# Side-chain swaps in a nanobody against a DNA ligase BRCT domain

The target is the BRCT domain of DNA ligase from *Anaplasma phagocytophilum*. The site spans its N-terminal loop, several strands with their adjoining loops, and helical surface toward the C-terminus.

Target sequence: ETASPISGKTIVFTGVLEDMSRNEAAKYAETLGAKVGNTVTTKTDILVAGSNSGSKLDTARKLGIQVMNESEWKDLLKTVSNSE

Starting nanobody: EVQLVESGGGVVQPGGSLRLSCAASGFSISNLPMYWYRQAAGIERELIASISFHGNTTYVKSVKGRFTISRDNSENTMYLQMNSLRAEDTGLYYCAKLNVSSTGTEKRSSSSNFYWGQGTLVTVSS

The two are predicted to dock like this:
Amino acid sequence: ETASPISGKTIVFTGVLEDMSRNEAAKYAETLGAKVGNTVTTKTDILVAGSNSGSKLDTARKLGIQVMNESEWKDLLKTVSNSE
Amino acid sequence: EVQLVESGGGVVQPGGSLRLSCAASGFSISNLPMYWYRQAAGIERELIASISFHGNTTYVKSVKGRFTISRDNSENTMYLQMNSLRAEDTGLYYCAKLNVSSTGTEKRSSSSNFYWGQGTLVTVSS
């Protein structure tokens, strides 16, 4: 199994991502050991928010869920790639 | 102000045990994933263990079964229990949290992906 900062974490994507589709982002996340959800719950570890994010971002803020923008998401992916 | 302070490192024989602490301030450790990394001389930092918001833990193969990550929310402190230590475990151990914007739509102010502590040194030798 691949070790990564998102392994074993539940991630939700919302909004429009500039450099990849949400399906591509979800696939990368799953390859790195994450679980991708459709809704923000108390089990969500990270919300990745693109542009035009709506109620999911509001929910994440209310629940204290860590929020990451697309730039931060891409930078996190680089830390895994740099291990090679 | 976010601050992470590692402690508990030291010199130990192979097969021995150590417990590392990561005291956090400026945020609550109970609300987000937390991480342990280590760095051997001449090598990049490597992730070794993590704990999720809801308590799910993950480990790399080299430490799984020997190391246990945990947290004490009342002390705002994360721990790494290290058992059956080996020479290859020698290195500087860092705790970390993600460096992300609070809004999810703004550029972060720093190029680092994580807030890091100063590290605590673990030396495993005879």
């Amino acid at each position: 199994e691949t070790a990564s900062p998102i392994s074993g974490k539940t991630i939700v994507f919302t909004g429009v991502l500039e450099d990849m589709s949400r399906n591509e982002a979800a696939k990368y996340a799953e390859t790195l050991g994450a679980k991708v959800g459709n809704t923000v719950t108390t089990k969500t570890d990270i919300l990745v928010a693109g542009s035009n994010s709506g109620s999911k971002l509001d929910t994440a803020r209310k629940l204290g869920i860590q929020v990451m923008n697309e730039s931060e998401w891409k930078d996190l992916l680089k830390t895994v790639s740099n291990s090679e | 102000e976010v601050q992470l302070v590692e402690s508990g490192g030291g010199v130990v024989q192979p097969g021995g045990s150590l417990r590392l602490s990561c005291a956090a301030s400026g945020f609550s450790i109970s609300n987000l994933p937390m991480y342990w990394y280590r760095q051997a001389a001449g090598i990049e930092r490597e992730l070794i263990a993590s704990i999720s918001f809801h308590g799910n833990t993950t480990y790399v193969k080299s430490v799984k079964g020997r190391f246990t990550i945990s947290r004490d929310n009342s002390e705002n402190t994360m721990y790494l229990q290290m058992n059956s230590l080996r020479a290859e475990d020698t290195g500087l151990y860092y705790c970390a949290k993600l460096n992300v914007s609070s809004t999810g739509t703004e550029k972060r102010s720093s190029s680092s992906n994580f807030y890091w502590g100063q590290g605590t040194l673990v030396t495993v030798s005879s």

All structures are computer models, and all binding effects are predicted from them rather than measured. Residues are numbered sequentially along each chain, not by an antibody scheme. Each variant is built from and compared with the template, the best design up to that point.

## 1. Pro33Lys

With Pro33Lys in CDR1, the binder likely ranks below the template. Proline rests against target Lys9, whereas the variant cannot be placed reliably on the target. Repulsion between the two lysines is a possible cause.

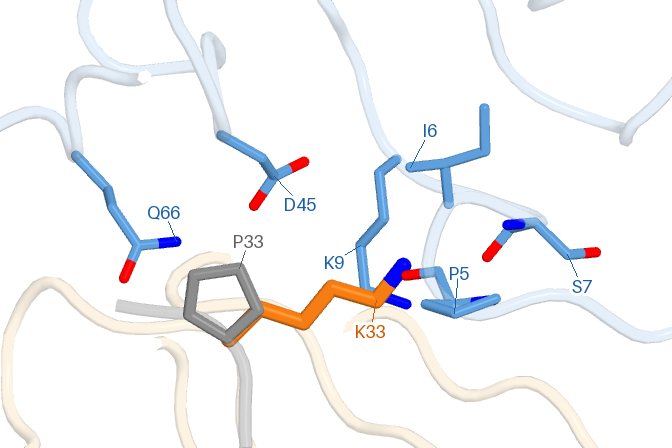
Pro33Lys overlaid on the template's pose near target Lys9 and Asp45, with the old side chain gray, the new one orange and target residues blue. Only one of the repeated predictions is pictured each time, with dashes for its possible hydrogen bonds; the discussion ignores those that don't recur across predictions.

## 2. Ser52Glu

Introducing Ser52Glu into CDR2 lowers predicted affinity. Serine lies against target Lys9, and the variant has no dependable binding mode. Although glutamate complements lysine in charge, it may be too long for this space.

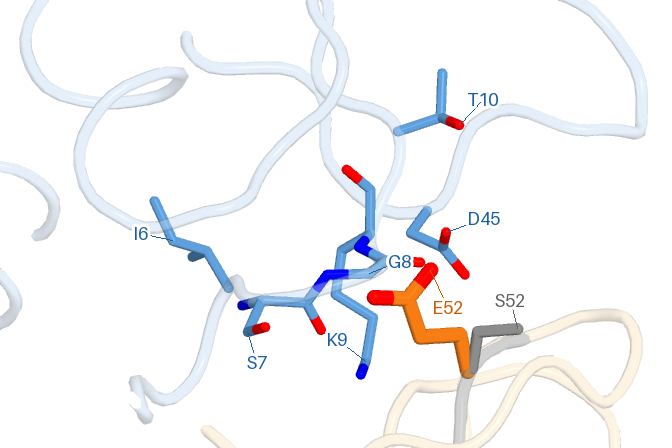
Ser52Glu overlaid on the template's pose near target Lys9 and Asp45.

## 3. Thr105Lys

With Thr105Lys in CDR3, the nanobody is expected to bind about as well as the template. Neither residue keeps contact with the target, which probably explains why the charge is tolerated. The swap is not retained.

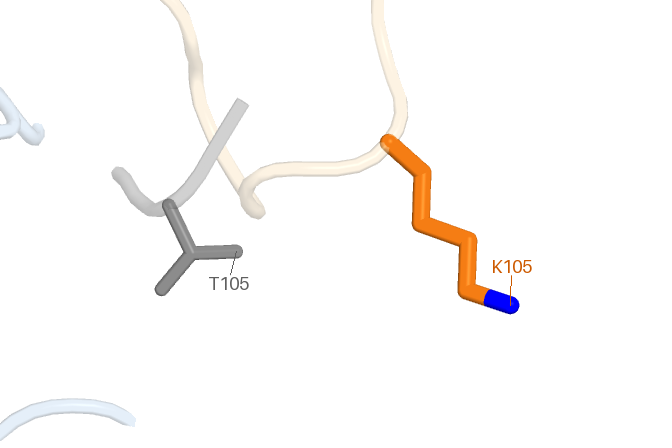
Thr105Lys with the template overlaid on the new pose and no target residue close enough to draw.

## 4. Pro33Ile

Modelling places Pro33Ile in CDR1 far above the template. Isoleucine keeps proline's contact with target Lys9 and also reaches target Ile46, while its backbone hydrogen-bonds to target Gln66. Added hydrophobic packing and a backbone NH, which proline lacks, plausibly explain the gain.

In CDR2, His54, Asn56 and Thr58 gain hydrogen bonds to the target, while Phe53 loses one. This variant becomes the template.

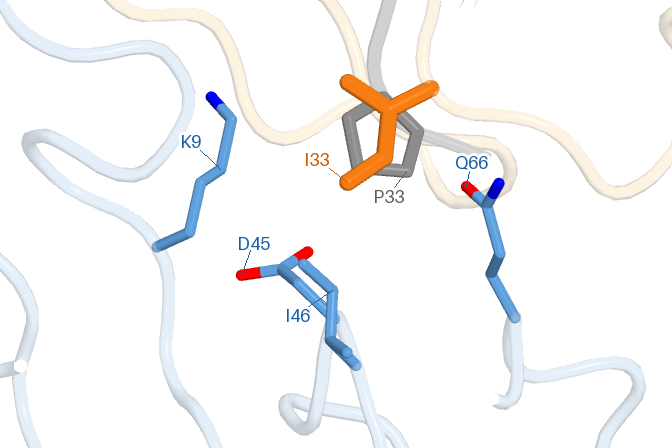
Pro33Ile beside target Lys9, Ile46 and Gln66.

## 5. His54Asp and Asn56Asp

With His54Asp and Asn56Asp in CDR2, the binder likely ranks below the template. Both original residues hydrogen-bond to target Asp45, and the asparagine also bonds to target Gly8 and Lys9. The aspartates only graze target Lys43 and Lys9, and binder Ile33 and Thr58 each lose a hydrogen bond. Repulsion from target Asp45 is plausible, though neither swap is isolated.

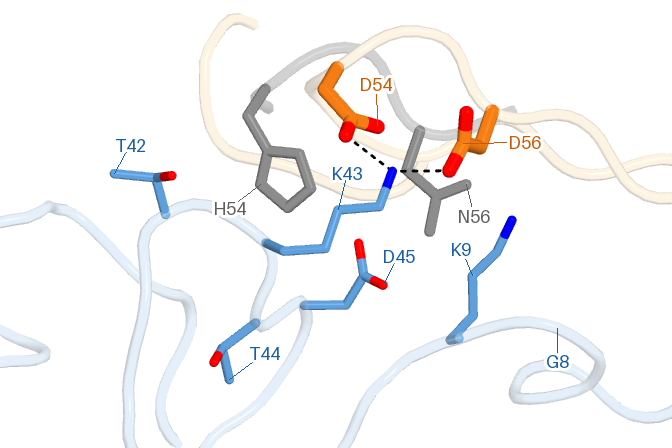
His54Asp and Asn56Asp near target Lys9, Lys43 and Asp45.

## 6. Arg108His and Asn113Ala

Introducing Arg108His and Asn113Ala into CDR3 raises predicted affinity. Arg108 forms a salt bridge with target Asp75 in the starting design but has no stable contact in the current template, and histidine makes none either. Alanine gives up asparagine's hydrogen bond to the Asp75 backbone but stays against that residue.

Binder Phe114 gains packing with target Leu76 and Thr79, while binder Asn56 loses a backbone hydrogen bond. A smaller neighbour may let Phe114 settle onto the helix, but the credit belongs to the pair. Both swaps are carried forward.

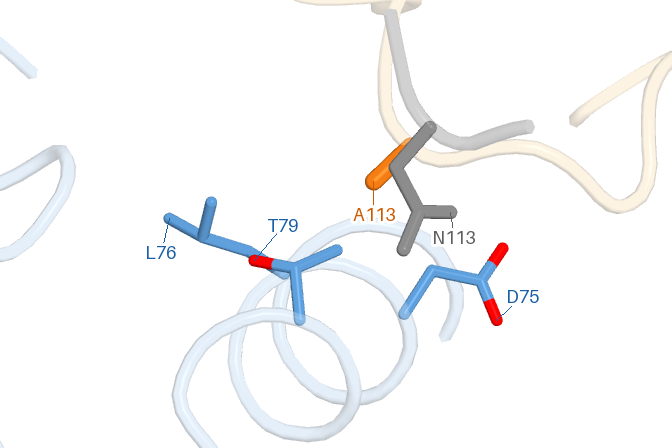
Asn113Ala beside target Asp75, Leu76 and Thr79.

## 7. Leu98Gln

With Leu98Gln in CDR3, the nanobody is expected to bind better. Glutamine preserves leucine's packing against target Met68 and adds a hydrogen bond to target Gln66, suggesting that an amide suits this partly polar patch. Binder Ser52 and Asn56 also gain contacts, although binder His54 loses a bond to the backbone of target Lys43. The swap joins the template.

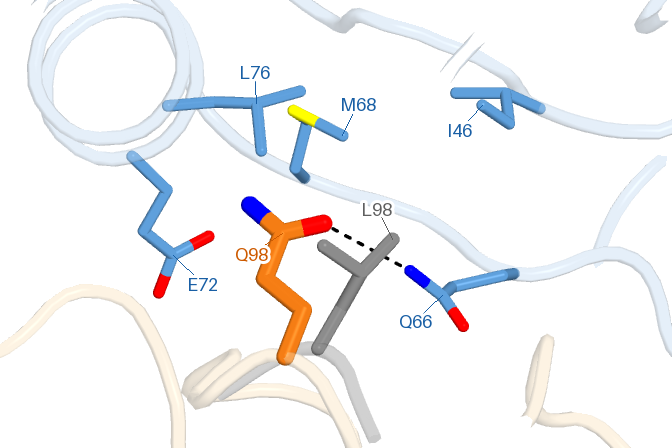
Leu98Gln beside target Gln66 and Met68.

## 8. Phe53Arg

Modelling places Phe53Arg in CDR2 below the template. The ring covers target Leu63, Gly64 and Ile65, whereas arginine hydrogen-bonds to the backbone of target Thr42 and Leu63. Binder Ser52 and His54 also lose their bonds to target Asp45. The new contacts apparently do not repay these losses.

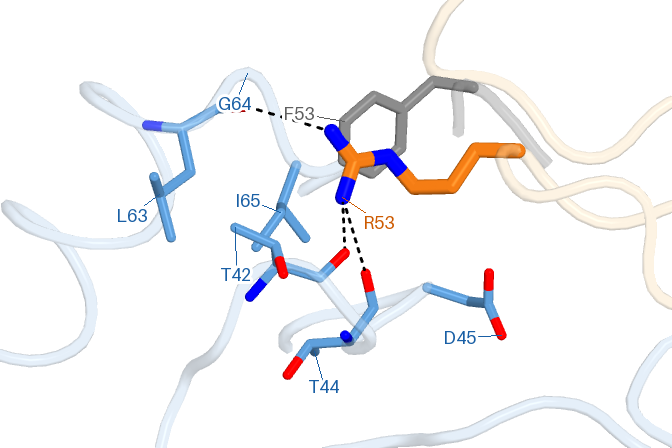
Phe53Arg near target Thr42, Leu63, Gly64 and Ile65.

## 9. Ser102Val

With Ser102Val in CDR3, the binder likely ranks alongside the template. Neither side chain engages the target consistently, so the added hydrophobic surface seems to go unused. Serine stays.

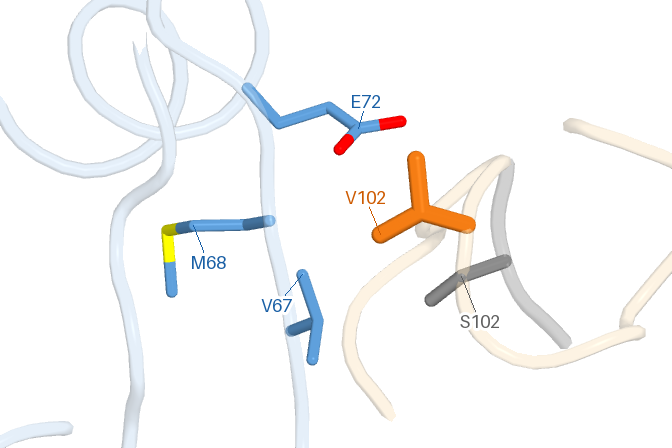
Ser102Val with target Val67, Met68 and Glu72.

## 10. Ser50Asp

Introducing Ser50Asp into CDR2 lowers predicted affinity. A hydrogen bond to target Lys9 becomes a salt bridge, but binder Ser52 no longer lies against that lysine. The lost packing and the cost of stripping water from a carboxylate may outweigh the charge pairing.

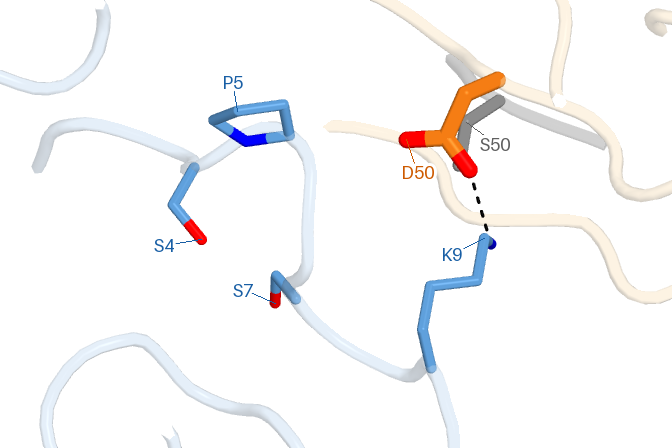
Ser50Asp near target Pro5 and Lys9.

## 11. Phe53Arg and Val100Tyr

With Phe53Arg in CDR2 and Val100Tyr in CDR3, the nanobody is expected to bind less well. Arginine again trades ring packing for bonds to the target backbone, and its neighbours again lose bonds to target Asp45. Tyrosine keeps valine's contact with target Glu72 but not with Met68. Phe53Arg is unfavorable alone, so this pair leaves the tyrosine's effect unresolved.

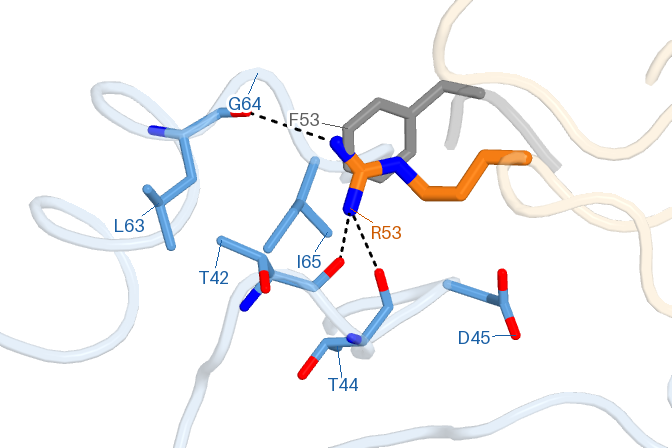
Phe53Arg in the double variant, near target Thr42, Asp45 and Leu63.

## 12. Phe53Ile and Ala113Ser

Modelling places Phe53Ile in CDR2 with Ala113Ser in CDR3 below the template. Isoleucine touches only Ile65 of the target patch that phenylalanine covers. Serine adds a hydrogen bond to the backbone of target Asp75, while binder His54, Asn56 and Gln98 lose contacts. Poorer coverage of the patch may be responsible, but the two effects cannot be separated.

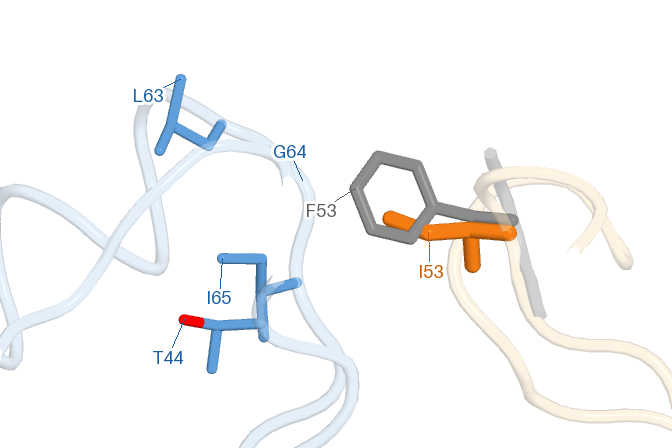
Phe53Ile near target Leu63, Gly64 and Ile65.

## 13. Tyr35Val

With Tyr35Val in CDR1, the binder likely ranks far below the template. Tyrosine lies against target Pro5 and hydrogen-bonds to its backbone, while the variant yields no reliable placement. Valine has neither the reach nor the hydroxyl, so the swap probably removes an anchor.

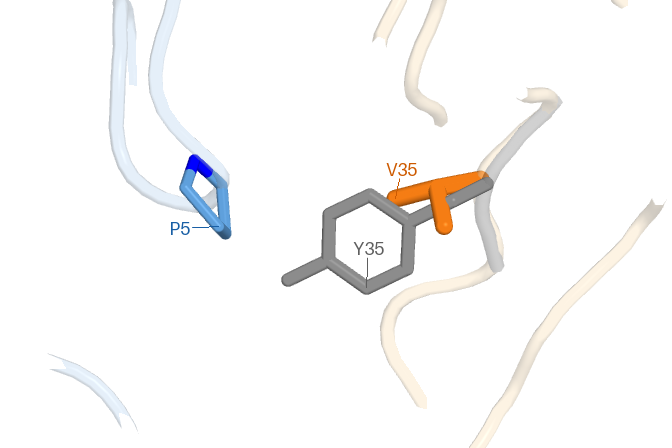
Tyr35Val overlaid on the template's pose beside target Pro5.

## 14. Ile33Arg

Introducing Ile33Arg into CDR1 sharply lowers predicted affinity. Isoleucine fits against target Lys9 and Ile46 and bonds through its backbone to target Gln66, but with arginine the modelled complex is uncertain. As with lysine, a long cationic side chain appears ill suited here.

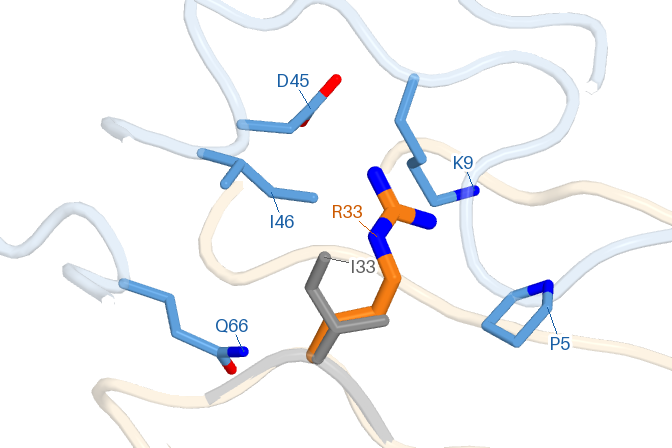
Ile33Arg overlaid on the template's pose near target Lys9, Ile46 and Gln66.

## 15. Val100Tyr

With Val100Tyr alone in CDR3, the nanobody is expected to bind less well. Valine sits against target Met68 and Glu72. Tyrosine instead contacts target Gln66 and Val67, hydrogen-bonding to the latter's backbone, and binder Gln98 also loses touch with Met68. The ring may be too large for valine's place.

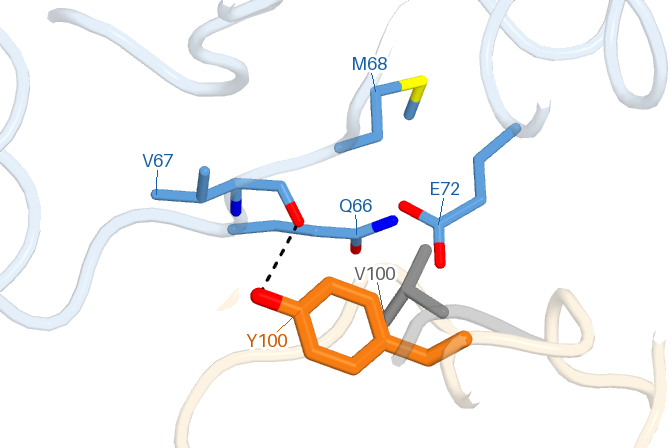
Val100Tyr near target Gln66, Val67, Met68 and Glu72.

## 16. Val100Phe

Modelling places Val100Phe in CDR3 below the template. Phenylalanine retains the contacts with target Met68 and Glu72 and extends to target Gln66, which loses its hydrogen bond to binder Gln98. Both aromatic swaps thus seem to disturb that neighbouring binder residue.

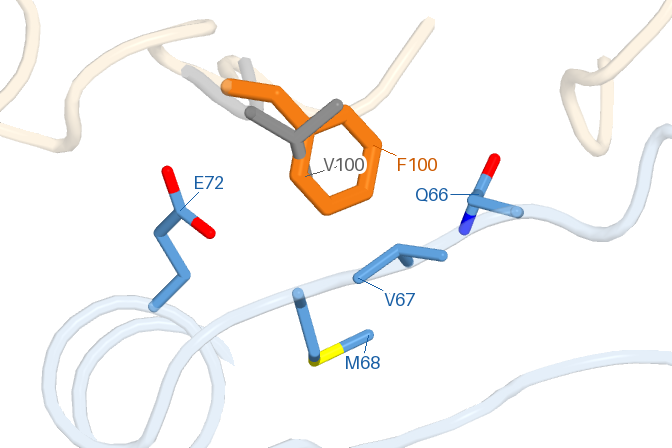
Val100Phe near target Gln66, Met68 and Glu72.

## Best design and target preferences

Variant 7 is the best design overall. It carries Pro33Ile, Leu98Gln, Arg108His and Asn113Ala, has a confidently modelled interface, and is predicted to bind far better than the starting nanobody.

Final sequence: EVQLVESGGGVVQPGGSLRLSCAASGFSISNLIMYWYRQAAGIERELIASISFHGNTTYVKSVKGRFTISRDNSENTMYLQMNSLRAEDTGLYYCAKQNVSSTGTEKHSSSSAFYWGQGTLVTVSS

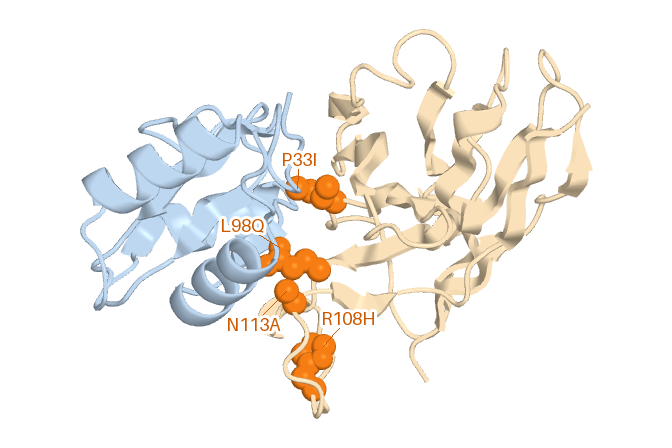
The final complex, with the target pale blue, the binder pale orange and side chains that differ from the start as orange spheres.

In CDR1, the predictions favor a branched hydrophobic residue with a free backbone NH at position 33, against target Lys9 and Ile46, and tyrosine at 35, against target Pro5. In CDR2, they favor an aromatic ring at 53 over target Leu63 to Ile65, small polar residues at 50 and 52, and hydrogen-bond donors at 54 and 56 facing target Asp45. In CDR3, they favor an amide at 98 for target Gln66 and compact valine at 100 for target Met68. Alanine at 113, introduced together with histidine at 108, may help binder Phe114 meet the target helix.

The swaps at binder positions 102 and 105 make little predicted difference. The models argue against long cationic residues at 33, acidic residues in CDR2 near target Lys9 and Asp45, removing the ring at 35 or 53, and adding one at 100. A new hydrogen bond or salt bridge tends not to help here when it displaces existing packing.